# Mutating a nanobody against 4-hydroxybenzoyl-CoA thioesterase

The surface in question, on bacterial 4-hydroxybenzoyl-CoA thioesterase, brings together a loop and strand near the N-terminus, the end of a helix, and a stretch near the C-terminus. Every structure and outcome here is computed, and none comes from a binding experiment.

Target sequence: MWEGTLPPCMIYDHLFRVRYAETDQMGVAHHAVYLVWFEMARVEWIRALGFPWGDIEASGYAQAVHQTHLNYRRPARFDQLLVMRVALVEMRGPRMRFGYRLHDAADFDQHSDDAETLSFGSIELVWVTRDGRPTRLPKDHPANTMFASMPAHPDWDA

Starting nanobody: QVQLVESGGGLVQAGGSLRLSCAASGRTSIPPTMAWFRQAPGKEREFVAAVAYSGKTYYADSVKGRFTISRDNAKNTVFLQMNSLKPEDTAVYYCAAGMVPVEEITVETALYWGQGTQVTVSS

In silico complex, binder last:
């Protein structure tokens, strides 16, 4: 059992299974599908935080992907049960950066960091207006208040 | 693991008010949804209210308008303000936390539970 004050940051664990359509001729998940998995984890993270993406968009703000970084260590295969961990690395001005760590669910324990990391990466997104111009969330926007209260995980940067 | 510790339970007369607190601590991140459940003698544990990290709330119909859930993210604490209490609100109240949205937290989806605090409402 642990003691002490938890950090207020949120690490979100997204459980999913590799689908047949996601594998390539070599029998492993295609390198491009990891971006889809990153997006899925981020979307579900924000939903669980209580601010579904549709509500943010209804307020006039969207995000565009600016940069992606991916590192592949071990392949993922059809029907493998995986956990994608996602955390906020940084939010600065119009930019948000998320870090990701992928694990086999059979090896994963939320309690420890001992599970082998199969792949990891980061995505930087830019807040944009509906017409695509870079912007930032107003400081009093409820989503901004939420994100600003979270500590960053800079060691999760790819 | 997250440890949840409830406080603020007690005996109160019908029509009265009580405020429950739940402090979260541990070595890992707190799940984004915190909730209150309750269990009366001989009954199954039932959902009362939930609050997301964002402050979004969700209530059981039986308590809507009478109970208010809130949280202080800086202190990792969730509160349940219970007004207009009725004898049927008598139960052990449990703090819980989970990774699902407030509308989806159940006895089955909650990851962490407190030990409970007794609330008794006398007529």
């Amino acid at each position: 059992m642990w003691e002490g004050t938890l950090p207020p940051c949120m690490i979100y664990d997204h459980l999913f299974r590799v689908r047949y359509a996601e594998t390539d001729q070599m029998g492993v998940a295609h390198h491009a599908v990891y971006l889809v998995w990153f997006e899925m984890a981020r979307v579900e993270w924000i939903r669980a935080l209580g601010f579904p993406w549709g509500d943010i968009e209804a307020s006039g703000y969207a995000q565009a992907v600016h940069q992606t970084h991916l590192n592949y260590r071990r392949p993922a295969r059809f029907d493998q049960l995986l956990v994608m961990r996602v955390a906020l690395v940084e939010m600065r001005g119009p930019r948000m950066r998320f870090g990701y760590r992928l694990h086999d669910a059979a090896d994963f324990d939320q309690h420890s960091d001992d599970a082998e990391t199969l792949s990891f990466g980061s995505i930087e997104l830019v807040w944009v207006t509906r017409d695509g111009r870079p912007t930032r969330l107003p400081k009093d926007h409820p989503a901004n208040t939420m994100f600003a209260s979270m500590p960053a995980h800079p060691d999760w940067d790819a | 693991q997250v440890q949840l510790v409830e406080s603020g339970g007690g005996l109160v007369q019908a029509g009265g008010s009580l405020r429950l607190s739940c402090a979260a601590s541990g070595r890992t991140s707190i799940p984004p949804t915190m909730a209150w459940f309750r269990q009366a003698p001989g009954k199954e544990r039932e959902f009362v209210a939930a609050v997301a990290y964002s402050g979004k709330t969700y209530y059981a119909d039986s308590v809507k308008g009478r109970f208010t859930i809130s949280r202080d993210n800086a202190k990792n604490t969730v509160f349940l303000q219970m007004n207009s209490l009725k004898p049927e609100d008598t139960a052990v109240y449990y703090c819980a936390a989970g990774m699902v949205p407030v509308e989806e937290i159940t006895v089955e989806t909650a990851l962490y539970w407190g030990q409970g605090t007794q609330v008794t409402v006398s007529s």

Residues are numbered sequentially along each chain, not by an antibody scheme. All mutations are in the nanobody, and each design is built on and compared with the running best. At first this is the starting sequence, which cannot be placed reliably on the target.

## Ser54 to Asn

What does changing Ser54 to Asn in CDR2 do? It is predicted to be deleterious. The amide is larger than the hydroxyl it replaces, but neither version docks convincingly, so no contact explains the loss.

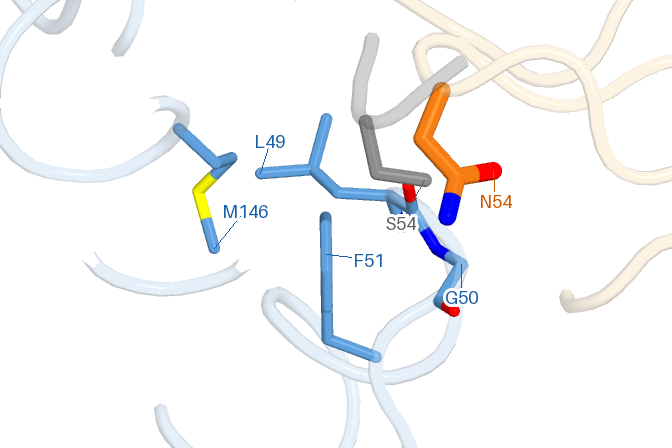
Ser54 to Asn near target Leu49, Gly50, Phe51 and Met146, with the old side chain gray, the new one orange and target residues blue. The close-ups each come from a single predicted structure, whose polar contacts are dashed; some don't hold up in repeat predictions, and the text doesn't count them.

## Gly26 to Leu

How does Gly26 to Leu in CDR1 fare? Predicted affinity falls. Leucine adds bulk and restricts a flexible backbone, though with both placements uncertain the cause is unknown.

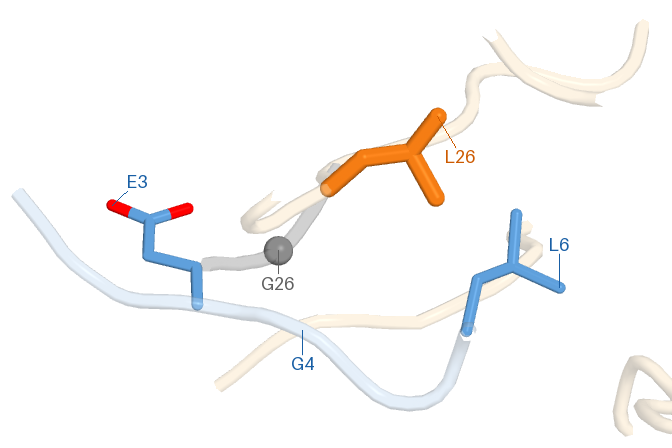
Gly26 to Leu near target Glu3, Gly4 and Leu6, with the old binder laid onto the new pose.

## Ser54 to Tyr and Met99 to Phe

What follows from Ser54 to Tyr in CDR2 with Met99 to Phe in CDR3? The pair is computed to be unfavorable. The added aromatic rings yield no dependable complex, and their effects cannot be separated.

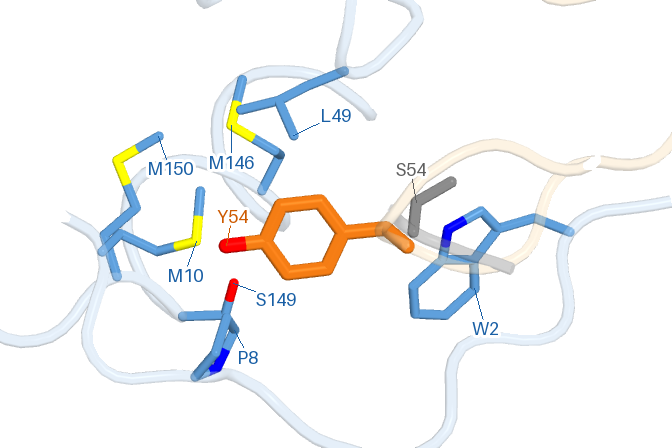
Ser54 to Tyr near target Met10, Leu49, Met146 and Met150, with the old binder laid onto the new pose.

## Arg27 to Tyr

What is the effect of Arg27 to Tyr in CDR1? It is expected to reduce affinity. A positive charge gives way to a neutral ring, but neither has identifiable partners on the target.

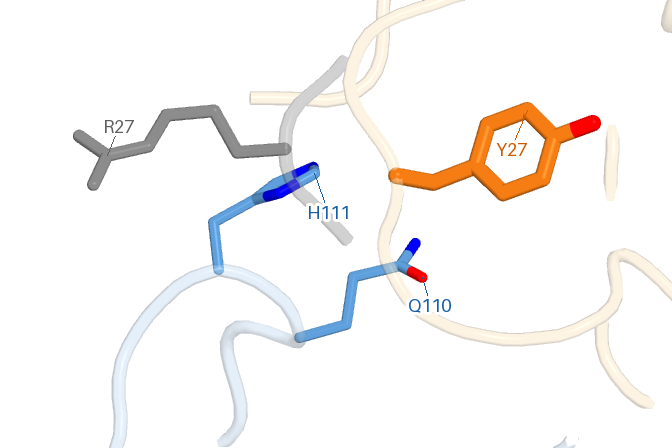
Arg27 to Tyr near target Gln110 and His111, with the old binder overlaid on the new pose.

## Tyr53 to Arg

And the opposite exchange in CDR2, Tyr53 to Arg? This is predicted to be deleterious. A flat ring becomes a flexible, charged chain, while the binding mode stays unresolved.

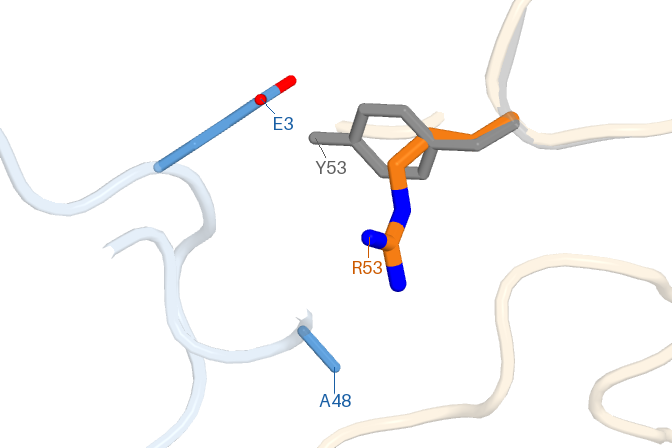
Tyr53 to Arg near target Glu3 and Ala48, with the old binder laid onto the new pose.

## Thr28 to Ile and Tyr53 to Leu

How do Thr28 to Ile in CDR1 and Tyr53 to Leu in CDR2 fare together? Predicted affinity drops. Each mutation removes a hydroxyl, but there are no trustworthy contacts to show whether that matters.

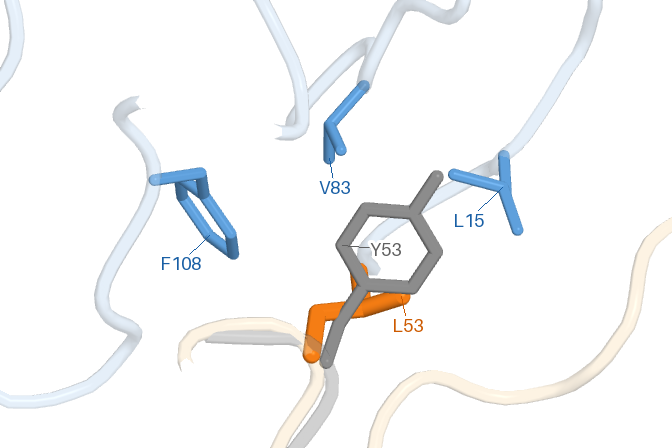
Tyr53 to Leu near target Leu15, Val83 and Phe108, with the old binder overlaid on the new pose.

## Ser54 to Gly

What happens when CDR2 loses a side chain through Ser54 to Gly? The mutation is computed to be unfavorable. Docking remains doubtful, although losses with both glycine and asparagine hint that serine suits this position.

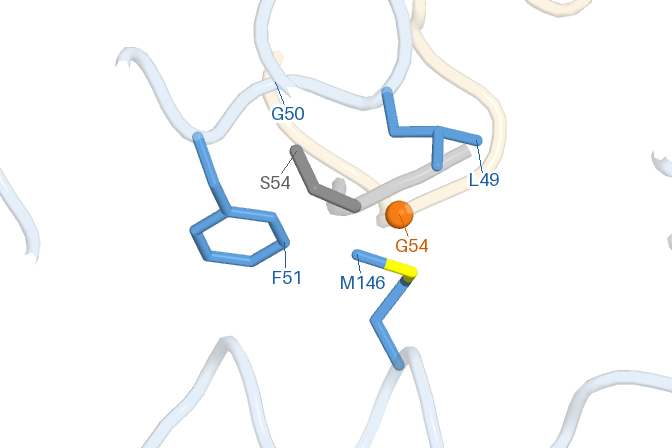
Ser54 to Gly near target Leu49, Gly50, Phe51 and Met146.

## Gly26 to Pro and Tyr53 to Lys

What comes of Gly26 to Pro in CDR1 with Tyr53 to Lys in CDR2? Together they are expected to reduce affinity. One stiffens the backbone and the other swaps a ring for a charge, but the uncertain model cannot apportion the loss.

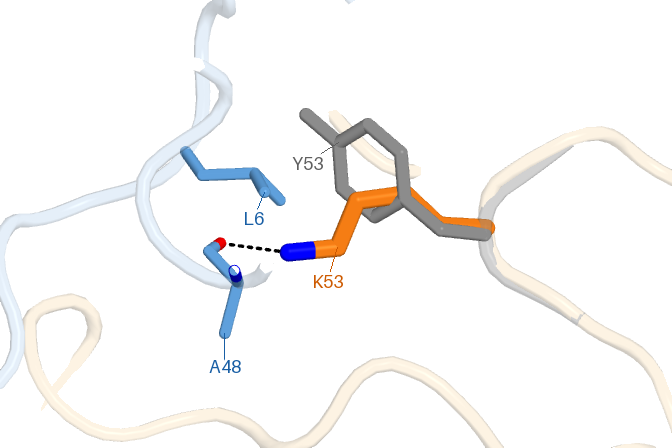
Tyr53 to Lys near target Leu6 and Ala48, with the old binder laid onto the new pose.

## Thr28 to Asn and Pro32 to Trp

How does CDR1 respond to Thr28 to Asn plus Pro32 to Trp? The combination is predicted to be roughly neutral, and the running best stays. Since neither design has a settled placement, this says little about whether an interface could accommodate tryptophan.

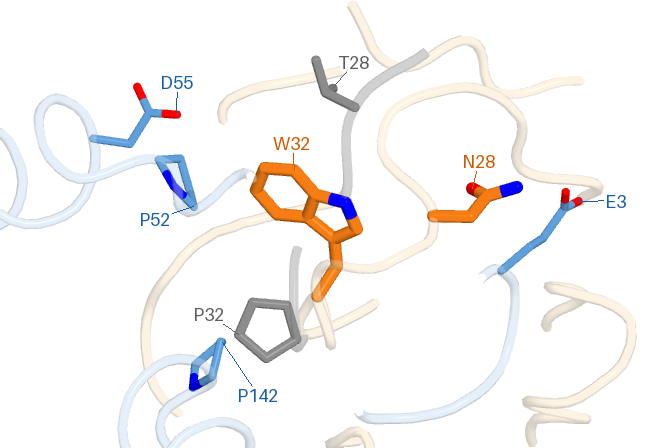
Pro32 to Trp and Thr28 to Asn, with target Glu3, Pro52, Asp55 and Pro142 drawn and the old binder overlaid on the new pose.

## Ser54 to Tyr and Lys56 to Arg

What do Ser54 to Tyr and Lys56 to Arg do together in CDR2? Predicted affinity falls. The first adds considerable bulk and the second preserves a positive charge, but without reliable contacts neither can be singled out.

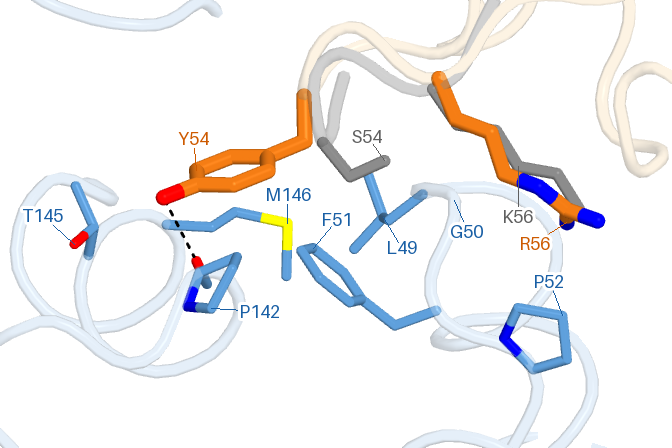
Ser54 to Tyr and Lys56 to Arg near target Leu49, Gly50, Phe51, Pro52 and Met146.

## Tyr53 to Leu

What does Tyr53 to Leu in CDR2 do alone? It is computed to be unfavorable. The placement is still ambiguous, but every replacement so far at position 53 accompanies a loss, suggesting that hydrophobicity alone does not substitute for tyrosine.

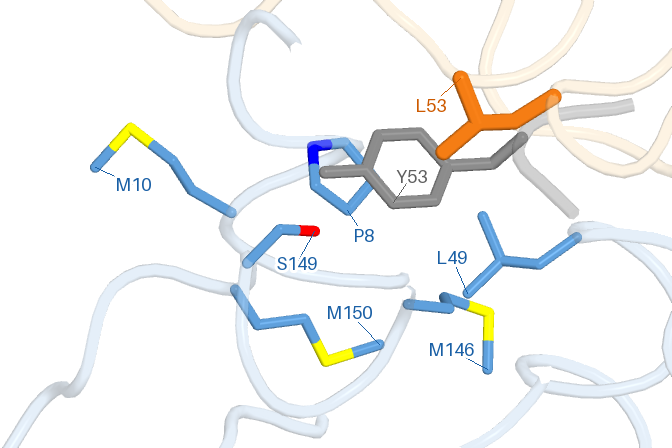
Tyr53 to Leu near target Pro8, Met10, Leu49, Met146, Ser149 and Met150.

## Pro32 to Gly

How does Pro32 to Gly in CDR1 compare with the starting sequence? It is predicted to be deleterious. Glycine may loosen the loop, though no credible structure of the complex backs that explanation.

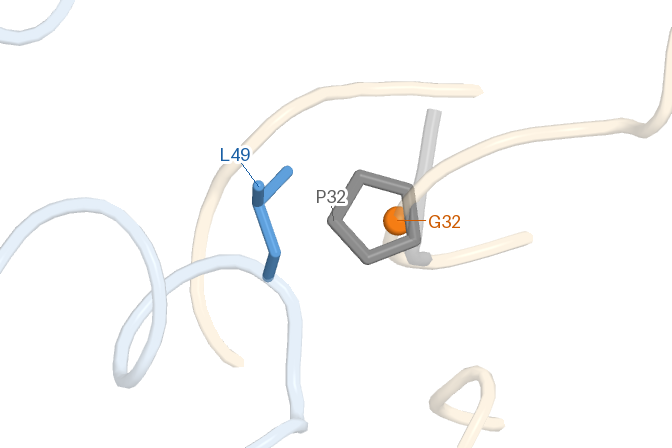
Pro32 to Gly near target Leu49, with the old binder laid onto the new pose.

## Ser29 to Phe and Thr33 to Val

What results from Ser29 to Phe with Thr33 to Val in CDR1? Predicted affinity rises sharply, and this design becomes the running best. The nanobody now takes a defined position on the target. Phe29 grazes target Cys9 and Ile11, while Val33 just brushes target Ala48.

Such light contacts hardly explain so large a gain. Replacing small hydroxyl-bearing residues with hydrophobic ones may favor a loop shape that fits this largely nonpolar patch. Neither mutation is tested alone, so the credit belongs to the pair.

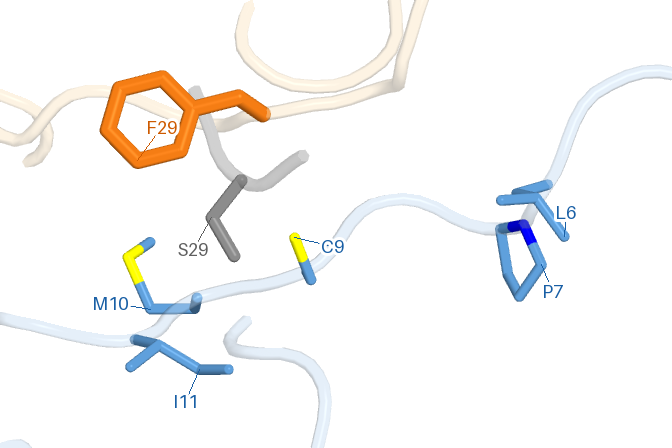
Ser29 to Phe near target Leu6, Pro7, Cys9, Met10 and Ile11.

## Lys56 to Glu

With Phe29 and Val33 in place, what does the CDR2 charge reversal Lys56 to Glu do? It is expected to reduce affinity greatly. Lys56 rests against target Gly50, whereas with glutamate the nanobody no longer docks reliably. Target Asp55 lies in this region, so repulsion between negative charges is a plausible cause.

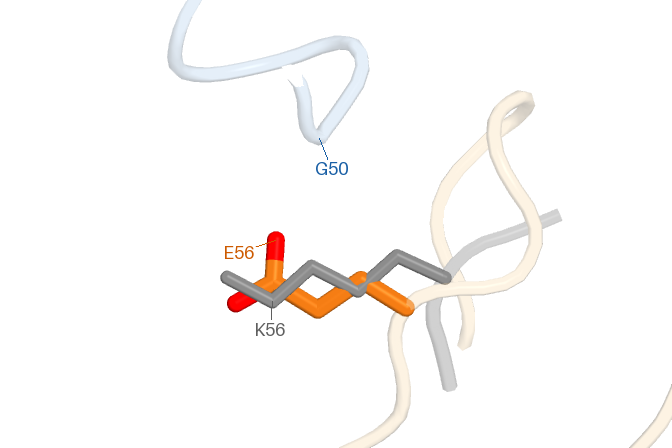
Lys56 to Glu near target Gly50.

## Lys56 to Arg

What about Lys56 to Arg, on its own this time? It is predicted to be beneficial and joins the running best. Arginine keeps the contact with target Gly50 and adds a salt bridge to target Asp55. Its longer reach and broad guanidinium group probably engage a carboxylate that lysine misses, which also fits the result with glutamate.

The earlier loss involving Arg56 comes alongside Tyr54 and without Phe29 and Val33, so it does not isolate this mutation.

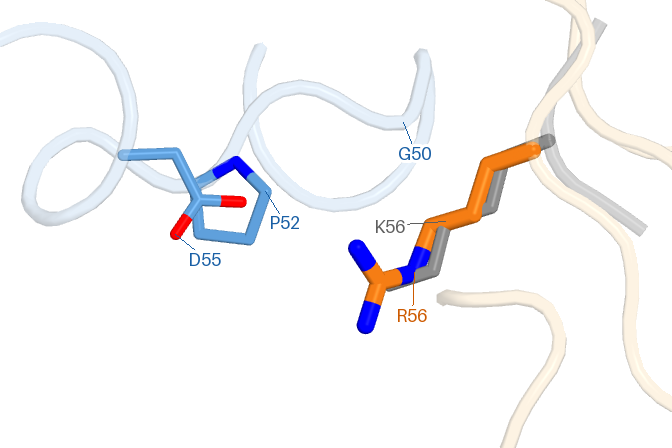
Lys56 to Arg near target Gly50, Pro52 and Asp55.

## Met99 to Asn

What does Met99 to Asn change in CDR3? Predicted affinity rises, and Asn99 is carried forward. Met99 lies against target Tyr12 and Asp13, and its backbone hydrogen-bonds to Tyr12. Asparagine keeps both interactions with Tyr12 and replaces the packing against Asp13 with a hydrogen bond to that residue's backbone. Nanobody Pro32 also gains contact with Tyr12.

A short amide seems to suit this strand's exposed polar groups better than a long, nonpolar chain does.

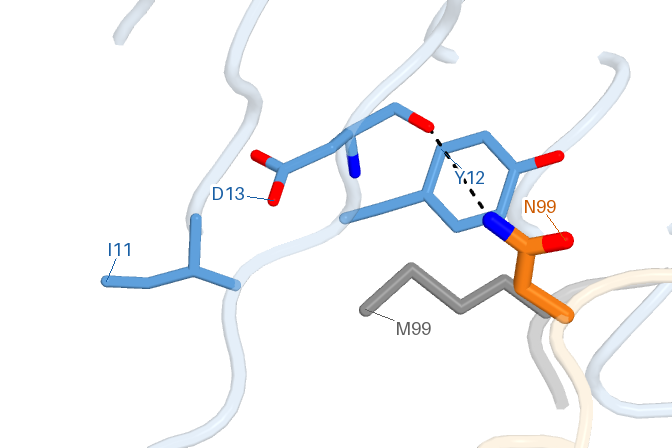
Met99 to Asn near target Ile11, Tyr12 and Asp13.

## Asn99 to Asp

How does the similarly shaped aspartate compare, in Asn99 to Asp? The mutation is computed to be strongly unfavorable. The model no longer settles on a placement, leaving the bonds to target Tyr12 and Asp13 unsupported. Aspartate lacks the amide's hydrogen-bond donor and brings a negative charge near Asp13. The charge may matter more, since methionine also lacks a side-chain donor yet permits docking.

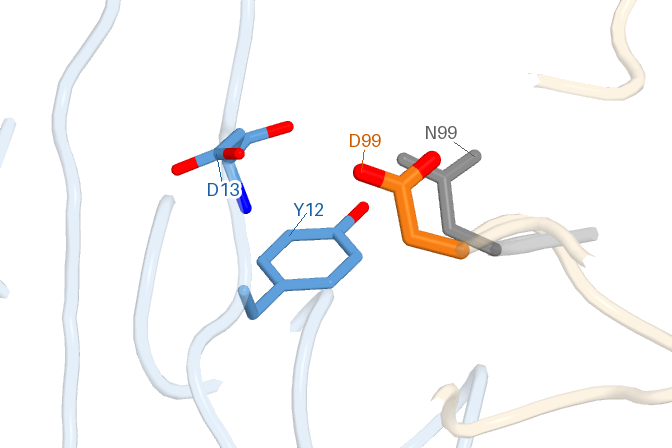
Asn99 to Asp near target Tyr12 and Asp13.

## Ile30 to Ser and Pro32 to Ile

What do Ile30 to Ser and Pro32 to Ile do to CDR1? The pair is predicted to be highly deleterious, so the running best stands. Ile30 makes a backbone-to-backbone hydrogen bond with target Cys9 and nestles against target Met10 and Pro151; Ser30 merely rests on Cys9. Ile32 keeps proline's contacts with target Tyr12, Ala48 and Leu49 and adds Met10.

Elsewhere, nanobody Asn99 loses its hydrogen bonds to target Tyr12 and Asp13, and nanobody Gln1 leaves target His111. Losing a hydrophobic anchor and a rigid proline together may shift the whole interface, though their shares are unknown.

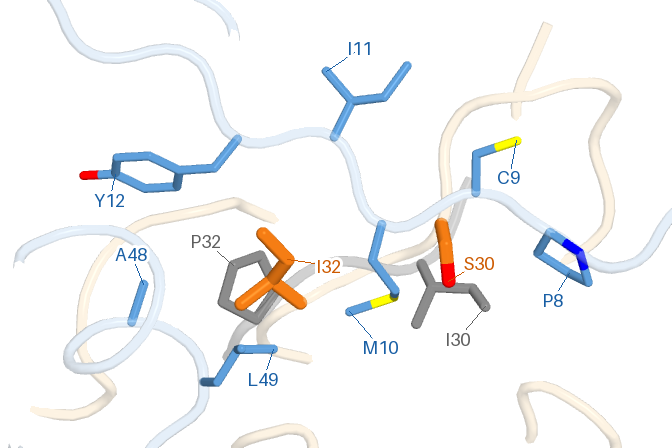
Pro32 to Ile and Ile30 to Ser near target Cys9, Met10, Tyr12, Ala48 and Leu49.

## Ser29 to Phe, Thr33 to Val, Lys56 to Arg and Met99 to Asn

The best design overall carries these four mutations. Its predicted affinity is far above that of the start, and its interface is modelled with confidence.

Final nanobody: QVQLVESGGGLVQAGGSLRLSCAASGRTFIPPVMAWFRQAPGKEREFVAAVAYSGRTYYADSVKGRFTISRDNAKNTVFLQMNSLKPEDTAVYYCAAGNVPVEEITVETALYWGQGTQVTVSS

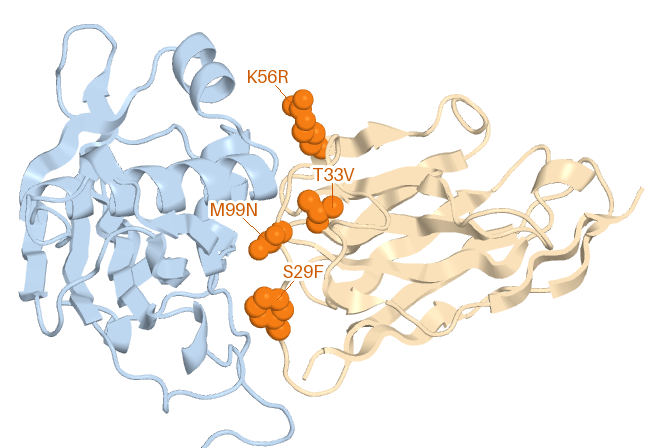
The whole final complex, with the target pale blue, the binder pale orange and side chains that differ from the start as orange spheres.

## What this target wants from a binder

In CDR1, the predictions favor Phe29 with Val33, possibly for loop shape, as neither is a main contact in the final model. Its neighbors carry the interface: Thr28 and Ile30 hydrogen-bond to the backbone of target Cys9, Ile30 covers target Met10 and Pro151, and Pro32 meets target Tyr12, Ala48 and Leu49. A hydrophobic residue at 30 and proline at 32 appear worth keeping.

In CDR2, they favor an aromatic ring with a hydroxyl at 53, a small polar residue at 54 and a positive charge, preferably arginine facing target Asp55, at 56. Tyr53 lies among target Met10, Leu49, Met146 and Met150 and hydrogen-bonds to Ser149, while Ser54 bonds to the backbone of target Leu49 and Gly50. Replacements at 53 and 54 are tested only before a reliable placement emerges, so those preferences are less certain.

In CDR3, they favor a neutral amide at 99 against target Tyr12 and Asp13, accompanied by Pro101 on target Arg47 and Ala48. Above all, the predictions argue against a negative charge at 56 or 99, and against giving up Ile30 and Pro32 together.